The target was a blue (type 1) copper domain-containing protein from Betaproteobacteria, possibly just one domain of it.

Target sequence: MQFKPAALTVKRGDRVVWVNRDVVPHNATADKAFASPAIAPGASWATTVSKPGQHAYVCTLHPMMKATLAVK

Starting minibinder: SVITVEADDDDEEERSLYRRARAEIYENYLLGPDAARRVMRRYYREFRRRGWTKKGVIALFETFAAQHPFFAELVADLAAA

This is the structural model for those sequences.
């Protein structure tokens, strides 16, 4: 299980959409930046990213499932 | 701009493990709820060894309840333990 891409660069104000194509629930949680609810299989969650910098995030259900979001 | 990130699992062996867990717990439920609980706890420990959190394993088992409602009772017991 993984985030694709595992490293993503975006601009402030971009809308990022997480789509769960897996058969188990996932979330996307970056301490002090964003926190999705549980995203059911086949569902999606989106947020507008406004805080510049490097944001490491994980699925808190599966902590080995990690990625980064760089916001310019 | 709108940018998409996918949460996905390309590991067919892991997907087979989910299906096997559902089937084996179901088969043991035919023998009684206690047999099913023992099997569910065995798979719970296996997923925990793979680095899943308790909440993550509970969330998986909750997806099984869509096909077999008796899973809800078993999941509640596991969550309370």
């Amino acid at each position: 299980m993984q985030f694709k891409p595992a490293a993503l660069t975006v601009k402030r104000g971009d809308r990022v959409v997480w789509v769960n194509r897996d058969v188990v629930p996932h979330n996307a949680t970056a301490d002090k930046a964003f926190a999705s609810p549980a995203i059911a299989p086949g569902a999606s969650w989106a947020t507008t990213v406004s805080k510049p910098g490097q944001h490491a995030y994980v699925c808190t259900l599966h902590p080995m499932m990690k990625a980064t979001l760089a916001v310019k | 701009s709108v940018i998409t990130v996918e949460a996905d699992d390309d590991d067919e062996e892991e997907r087979s493990l989910y299906r096997r867990a559902r089937a084996e717990i179901y088969e043991n439920y035919l023998l009684g709820p206690d047999a099913a609980r023992r099997v569910m706890r065995r798979y719970y420990r296996e997923f925990r060894r793979r680095g899943w959190t308790k909440k993550g394993v509970i969330a998986l088992f909750e997806t099984f309840a869509a096909q077999h409602p008796f899973f809800a009772e078993l999941v509640a017991d596991l969550a309370a333990a």

All structures and binding effects were computed with a model rather than measured.

The first round introduced p.Asp9Ala and p.Arg19Asn into the binder. By the model's reckoning, this variant was a weaker binder than the starting design. Loop residue Asp9 had rested against target Met1 and hydrogen-bonded to its backbone. Alanine lost that bond, though it also removed a negative charge near target Asp22. Helical position 19 made no lasting contact either way, but its share of the effect was not separable.

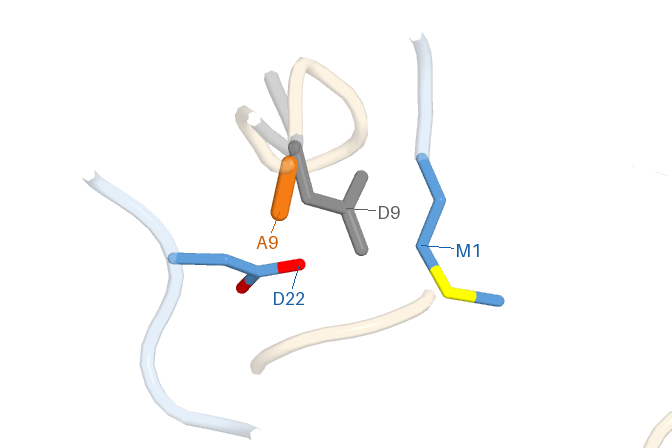
p.Asp9Ala beside target Met1 and Asp22, with the old side chain gray, the new one orange and target residues blue. Throughout, dashed lines are the polar contacts of just the one model drawn; some don't hold up in repeat predictions, and the text doesn't count them.

In terms of predicted binding, p.Thr63Val was neither a gain nor a loss. Both of these similarly shaped side chains lay against target Pro25 from the binder's third helix, suggesting that the hydroxyl was dispensable.

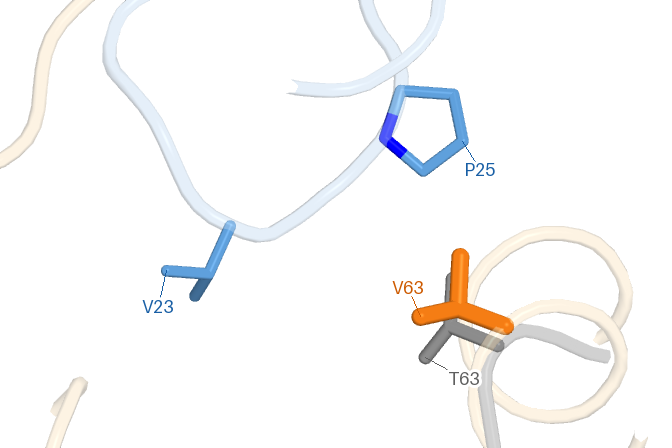
p.Thr63Val near target Val23 and Pro25.

The next round paired p.Ile3Arg with p.Leu60Ser, which increased the binder's predicted affinity. Position 3 lay in the binder's strand, whose backbone paired with a target strand. Arginine gave up isoleucine's contact with target Asp14, kept those with Leu8 and Val10, and added a hydrogen bond to the Thr9 backbone. Its long hydrocarbon stem and polar tip could plausibly serve both roles. In the third helix, Ser60 settled against target Val24, which leucine had only grazed. Neither mutation could be credited alone, and both were carried forward.

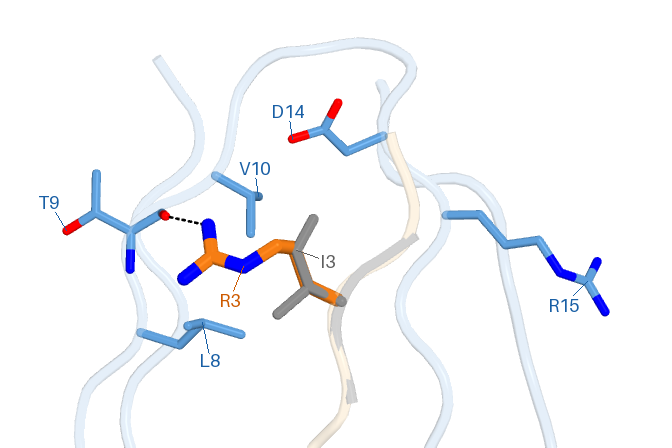
p.Ile3Arg among target Leu8, Thr9, Val10, Asp14 and Arg15.

The computed consequence of p.Glu6Asp was preserved binding. The shorter acid kept this strand position's backbone bond to target Lys4 and its contact with target Arg21. It also formed a salt bridge to Arg21, without evident benefit, and Glu6 stayed.

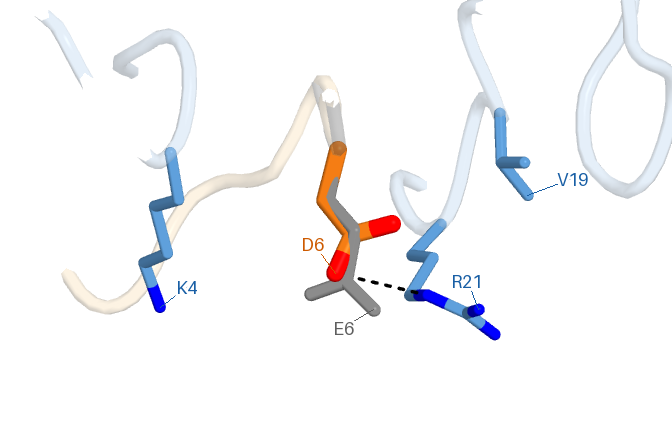
p.Glu6Asp near target Lys4, Val19 and Arg21.

With p.Arg3Leu and p.Ala7Thr, the model found a weaker binder than the best design so far. Leucine could not make the hydrogen bond to target Thr9. Further along the strand, Ala7 had nestled against target Phe3 and His26 while bonding through its backbone to Val19, Arg21 and Asp22. Threonine reached target Met65 and Asn20 but lost the Asp22 bond. Either mutation might have been responsible.

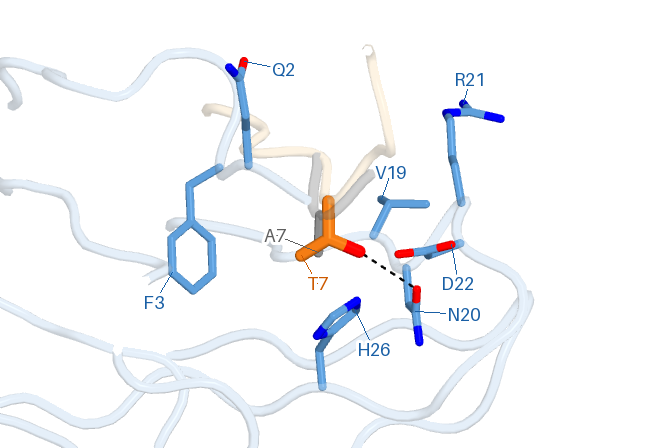
p.Ala7Thr amid target Phe3, Asn20, Asp22 and His26.

Combining p.Arg3Tyr and p.Ala7Tyr was a predicted step backward. Tyr3 also lacked the bond to target Thr9. Tyr7 kept alanine's backbone bonds and touched much more of the target, including Trp18, Asn27, Ile39 and Met65, while binder Asp8 and Asp10 each lost a contact. The ring may have crowded the site, although its effect was not isolated.

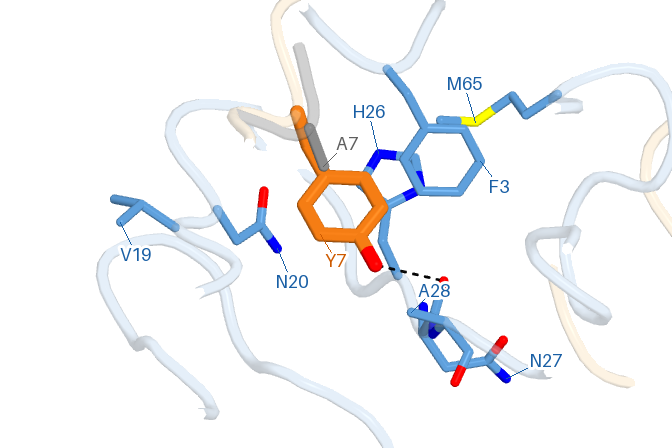
p.Ala7Tyr amid target Phe3, His26, Asn27, Ala28 and Met65.

On its own, p.Asp8Gly decreased the modelled affinity. At the end of the binder's strand, Asp8 had lain against target Lys4 and Arg21 and formed a salt bridge with Lys4. Glycine kept only the backbone bond to target Gln2. The lost contacts, and perhaps the added flexibility, apparently outweighed any relief of repulsion from target Asp22.

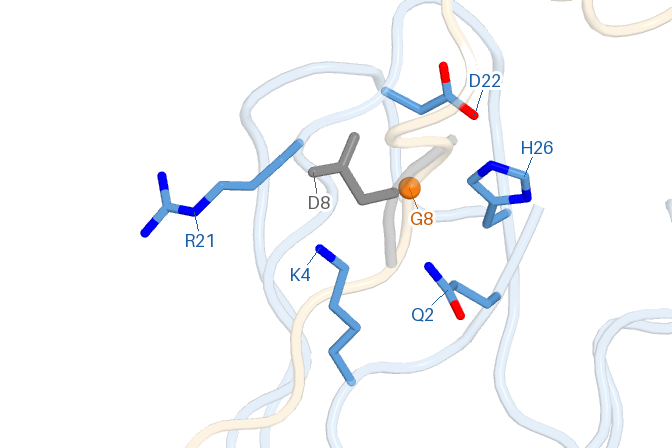
p.Asp8Gly near target Gln2, Lys4, Arg21 and Asp22.

The expected consequence of p.Glu6Ser was essentially unchanged binding. Serine still bonded to the target's Lys4 backbone and touched Arg21. Together with the aspartate result, this suggested that position 6 did not need a charge. Glu6 was again retained.

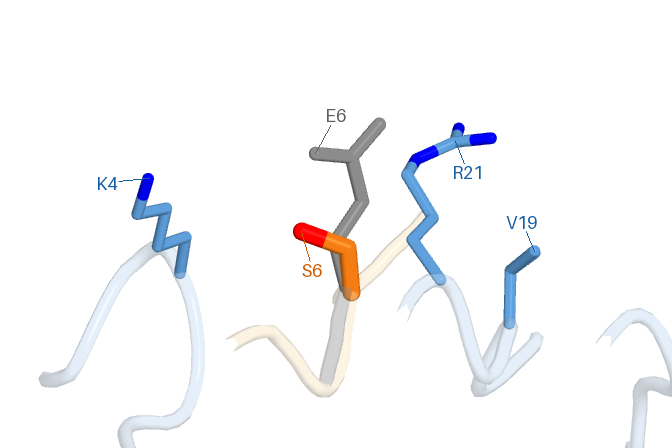
p.Glu6Ser near target Lys4, Val19 and Arg21.

By the model's reckoning, the p.Lys55Ala variant bound about as well as the best design so far. Both residues merely brushed target Leu61 from the third helix, so there seemed little to lose. Lys55 stayed.

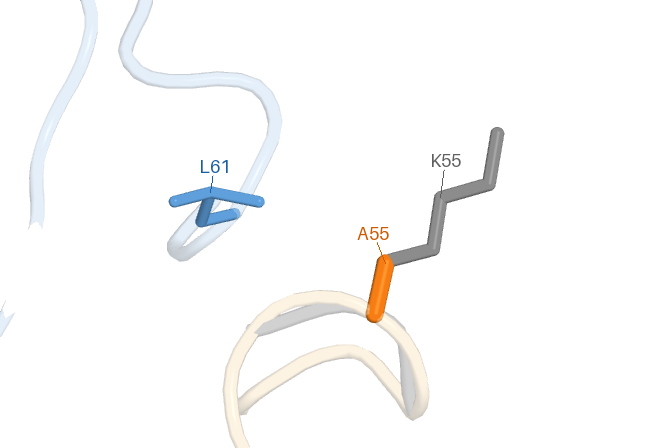
p.Lys55Ala beside target Leu61.

For predicted binding, p.Ala7Asn was a large step backward. Asparagine touched target Asn20 and His26 and bonded to the Arg21 backbone, but lost the Phe3 contact and two of alanine's three backbone-to-backbone partners. Binder Asp9 also let go of target Met1. A larger, polar group probably fitted poorly where a methyl had allowed close strand pairing.

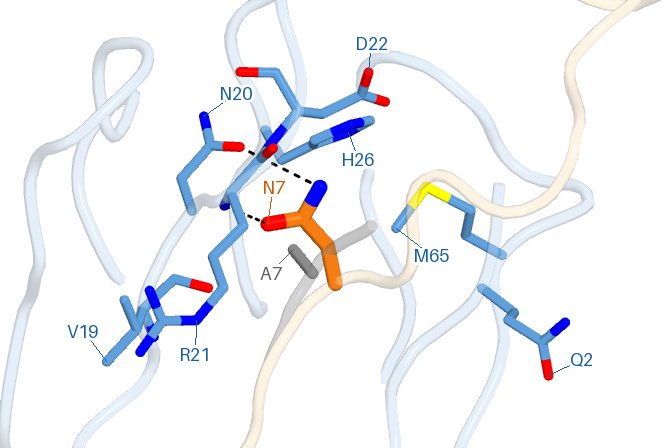
p.Ala7Asn amid target Val19, Asn20, Arg21, Asp22 and His26.

Together, p.Arg3Lys and p.Arg50His lowered the binder's computed affinity. Lysine kept the positive charge but lost the contact with target Leu8 and the bond to Thr9. Position 50, in the second helix, only skimmed target Met64 before and after. This pointed to arginine's reach and hydrogen bonding at position 3, without proving their role.

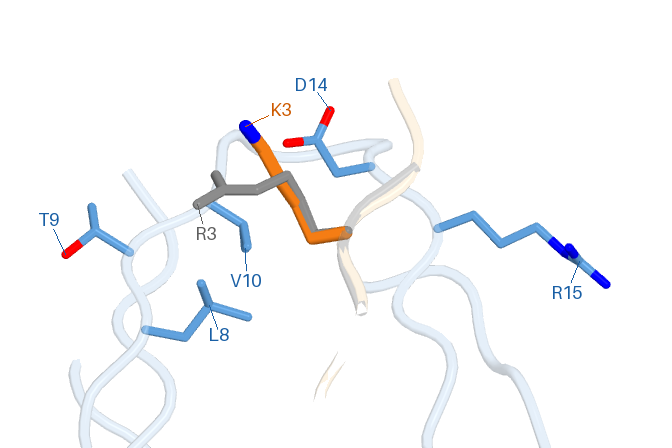
p.Arg3Lys near target Leu8, Thr9 and Val10.

The predicted consequence of p.Asp11Ser was strengthened binding. Neither residue at this loop position made a lasting contact with the target, but binder Asp8 and Asp10 each gained a backbone hydrogen bond involving target Gln2. Removing one charge from a run of acidic residues may have let the loop settle more favorably. Ser11 was carried forward.

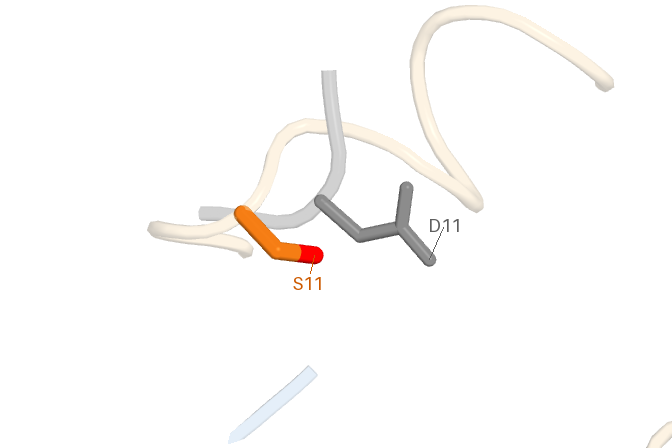
p.Asp11Ser, with no target residue close enough to be drawn.

The model rated the variant with p.Asp8Gly and p.Gln67Arg a far weaker binder than the best design so far. Glycine again gave up the salt bridge to target Lys4 and the contact with Arg21, and binder Ala7 and Asp10 lost bonds too. Position 67, in the third helix, stayed clear of the target. The direction matched that of p.Asp8Gly alone, but the larger drop could have reflected either Arg67 or the altered loop.

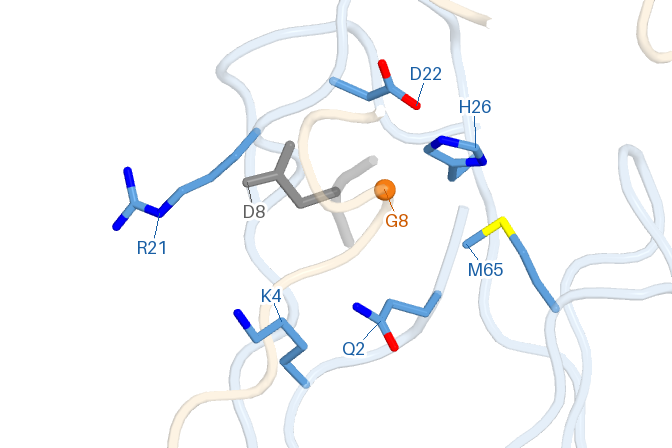
p.Asp8Gly near target Gln2, Lys4, Arg21 and Asp22.

In terms of modelled binding, p.Tyr18Leu was a setback. From the binder's first helix, tyrosine had covered both Val23 and Val24 of the target, whereas leucine reached only Val24. The recently gained bonds to target Gln2 also disappeared. The broad ring seemed better suited to spanning this hydrophobic patch.

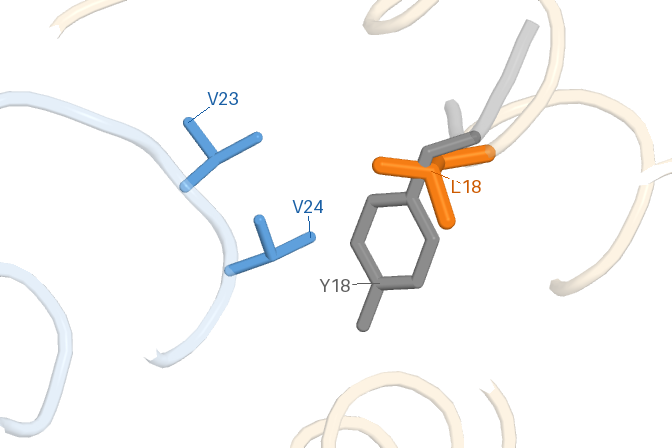
p.Tyr18Leu against target Val23 and Val24.

Introducing p.Arg15His and p.Thr53Ile sharply decreased the predicted affinity, and the model could no longer place the binder reliably. In the first helix, Arg15 had formed a salt bridge with target Asp22 and touched Val23. Loop residue Thr53 had hydrogen-bonded to the target's Leu61 backbone and rested against Leu61 and Pro63. Histidine is shorter and mostly neutral, and isoleucine has no hydroxyl, so either could have removed an anchor.

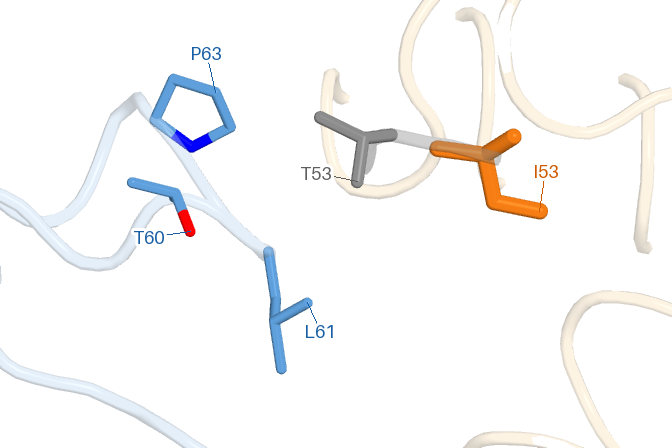
p.Thr53Ile, laid onto the earlier design's pose, near target Thr60, Leu61 and Pro63.

The computed consequence of p.Asp8Glu with p.Ser60Gly was weakened binding. Glutamate bonded to target Gln2 and touched Lys4 but formed no salt bridge, and binder Asp9 lost its hold on target Met1. Gly60 hardly reached target Val24 and may have loosened its helix. As with glycine at position 8, the Lys4 bridge was missing, though the two mutations' effects could not be separated.

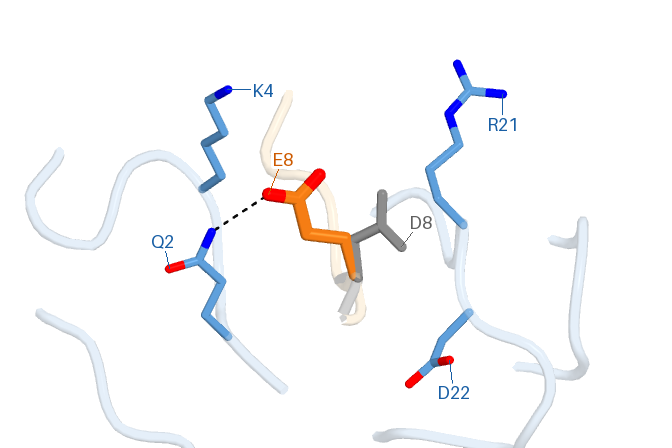
p.Asp8Glu near target Gln2, Lys4, Arg21 and Asp22.

By the model's reckoning, p.Val5Lys with p.Gly51Asn made a far weaker binder, with no trustworthy placement on the target. Val5 had sat mid-strand against target Phe3 and Trp18, bonding through its backbone to Val17 and Val19. A charge would probably be costly in that aromatic setting. Gly51 had only brushed target Pro63 and Met64, but its loop may have needed glycine's flexibility.

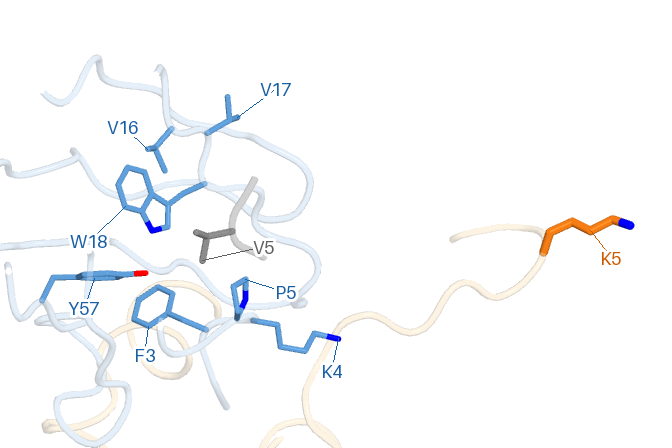
p.Val5Lys, laid onto the earlier design's pose, near target Phe3, Val17 and Trp18.

The best design overall carried p.Ile3Arg, p.Asp11Ser and p.Leu60Ser, and was predicted to bind far better than the starting design.

Final sequence: SVRTVEADDDSEEERSLYRRARAEIYENYLLGPDAARRVMRRYYREFRRRGWTKKGVIASFETFAAQHPFFAELVADLAAA

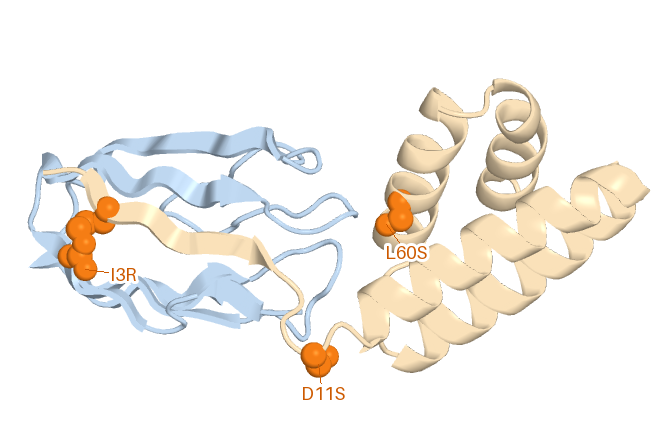
The final complex, with the target pale blue, the binder pale orange and the side chains that differ from the start as orange spheres.

The predictions favored a binder strand paired with the target's backbone from Arg15 to Asp22 and at Gln2 and Lys4. Along that strand they favored arginine at position 3, reaching the target's Thr9 backbone, hydrophobic valine at 5, small alanine at 7, and aspartate at 8, bridging to target Lys4. In the following loop, the best design kept Asp9 and Asp10 for polar contacts and had neutral serine at 11.

Beyond the strand, the favored binder had aromatic Tyr18 and small Ser60 at the target's Val23–Val24 patch, positive Arg15 facing target Asp22, and Thr53 bonding to target Leu61. The preferences at binder positions 3, 5, 9, 15, 53 and 60 rested only on paired mutations, while positions 6, 55 and 63 tolerated the substitutions tried. The model argued against asparagine at 7, and less certainly against other enlargements there, as well as glycine at 8, leucine at 18 and, tentatively, a charge at 5.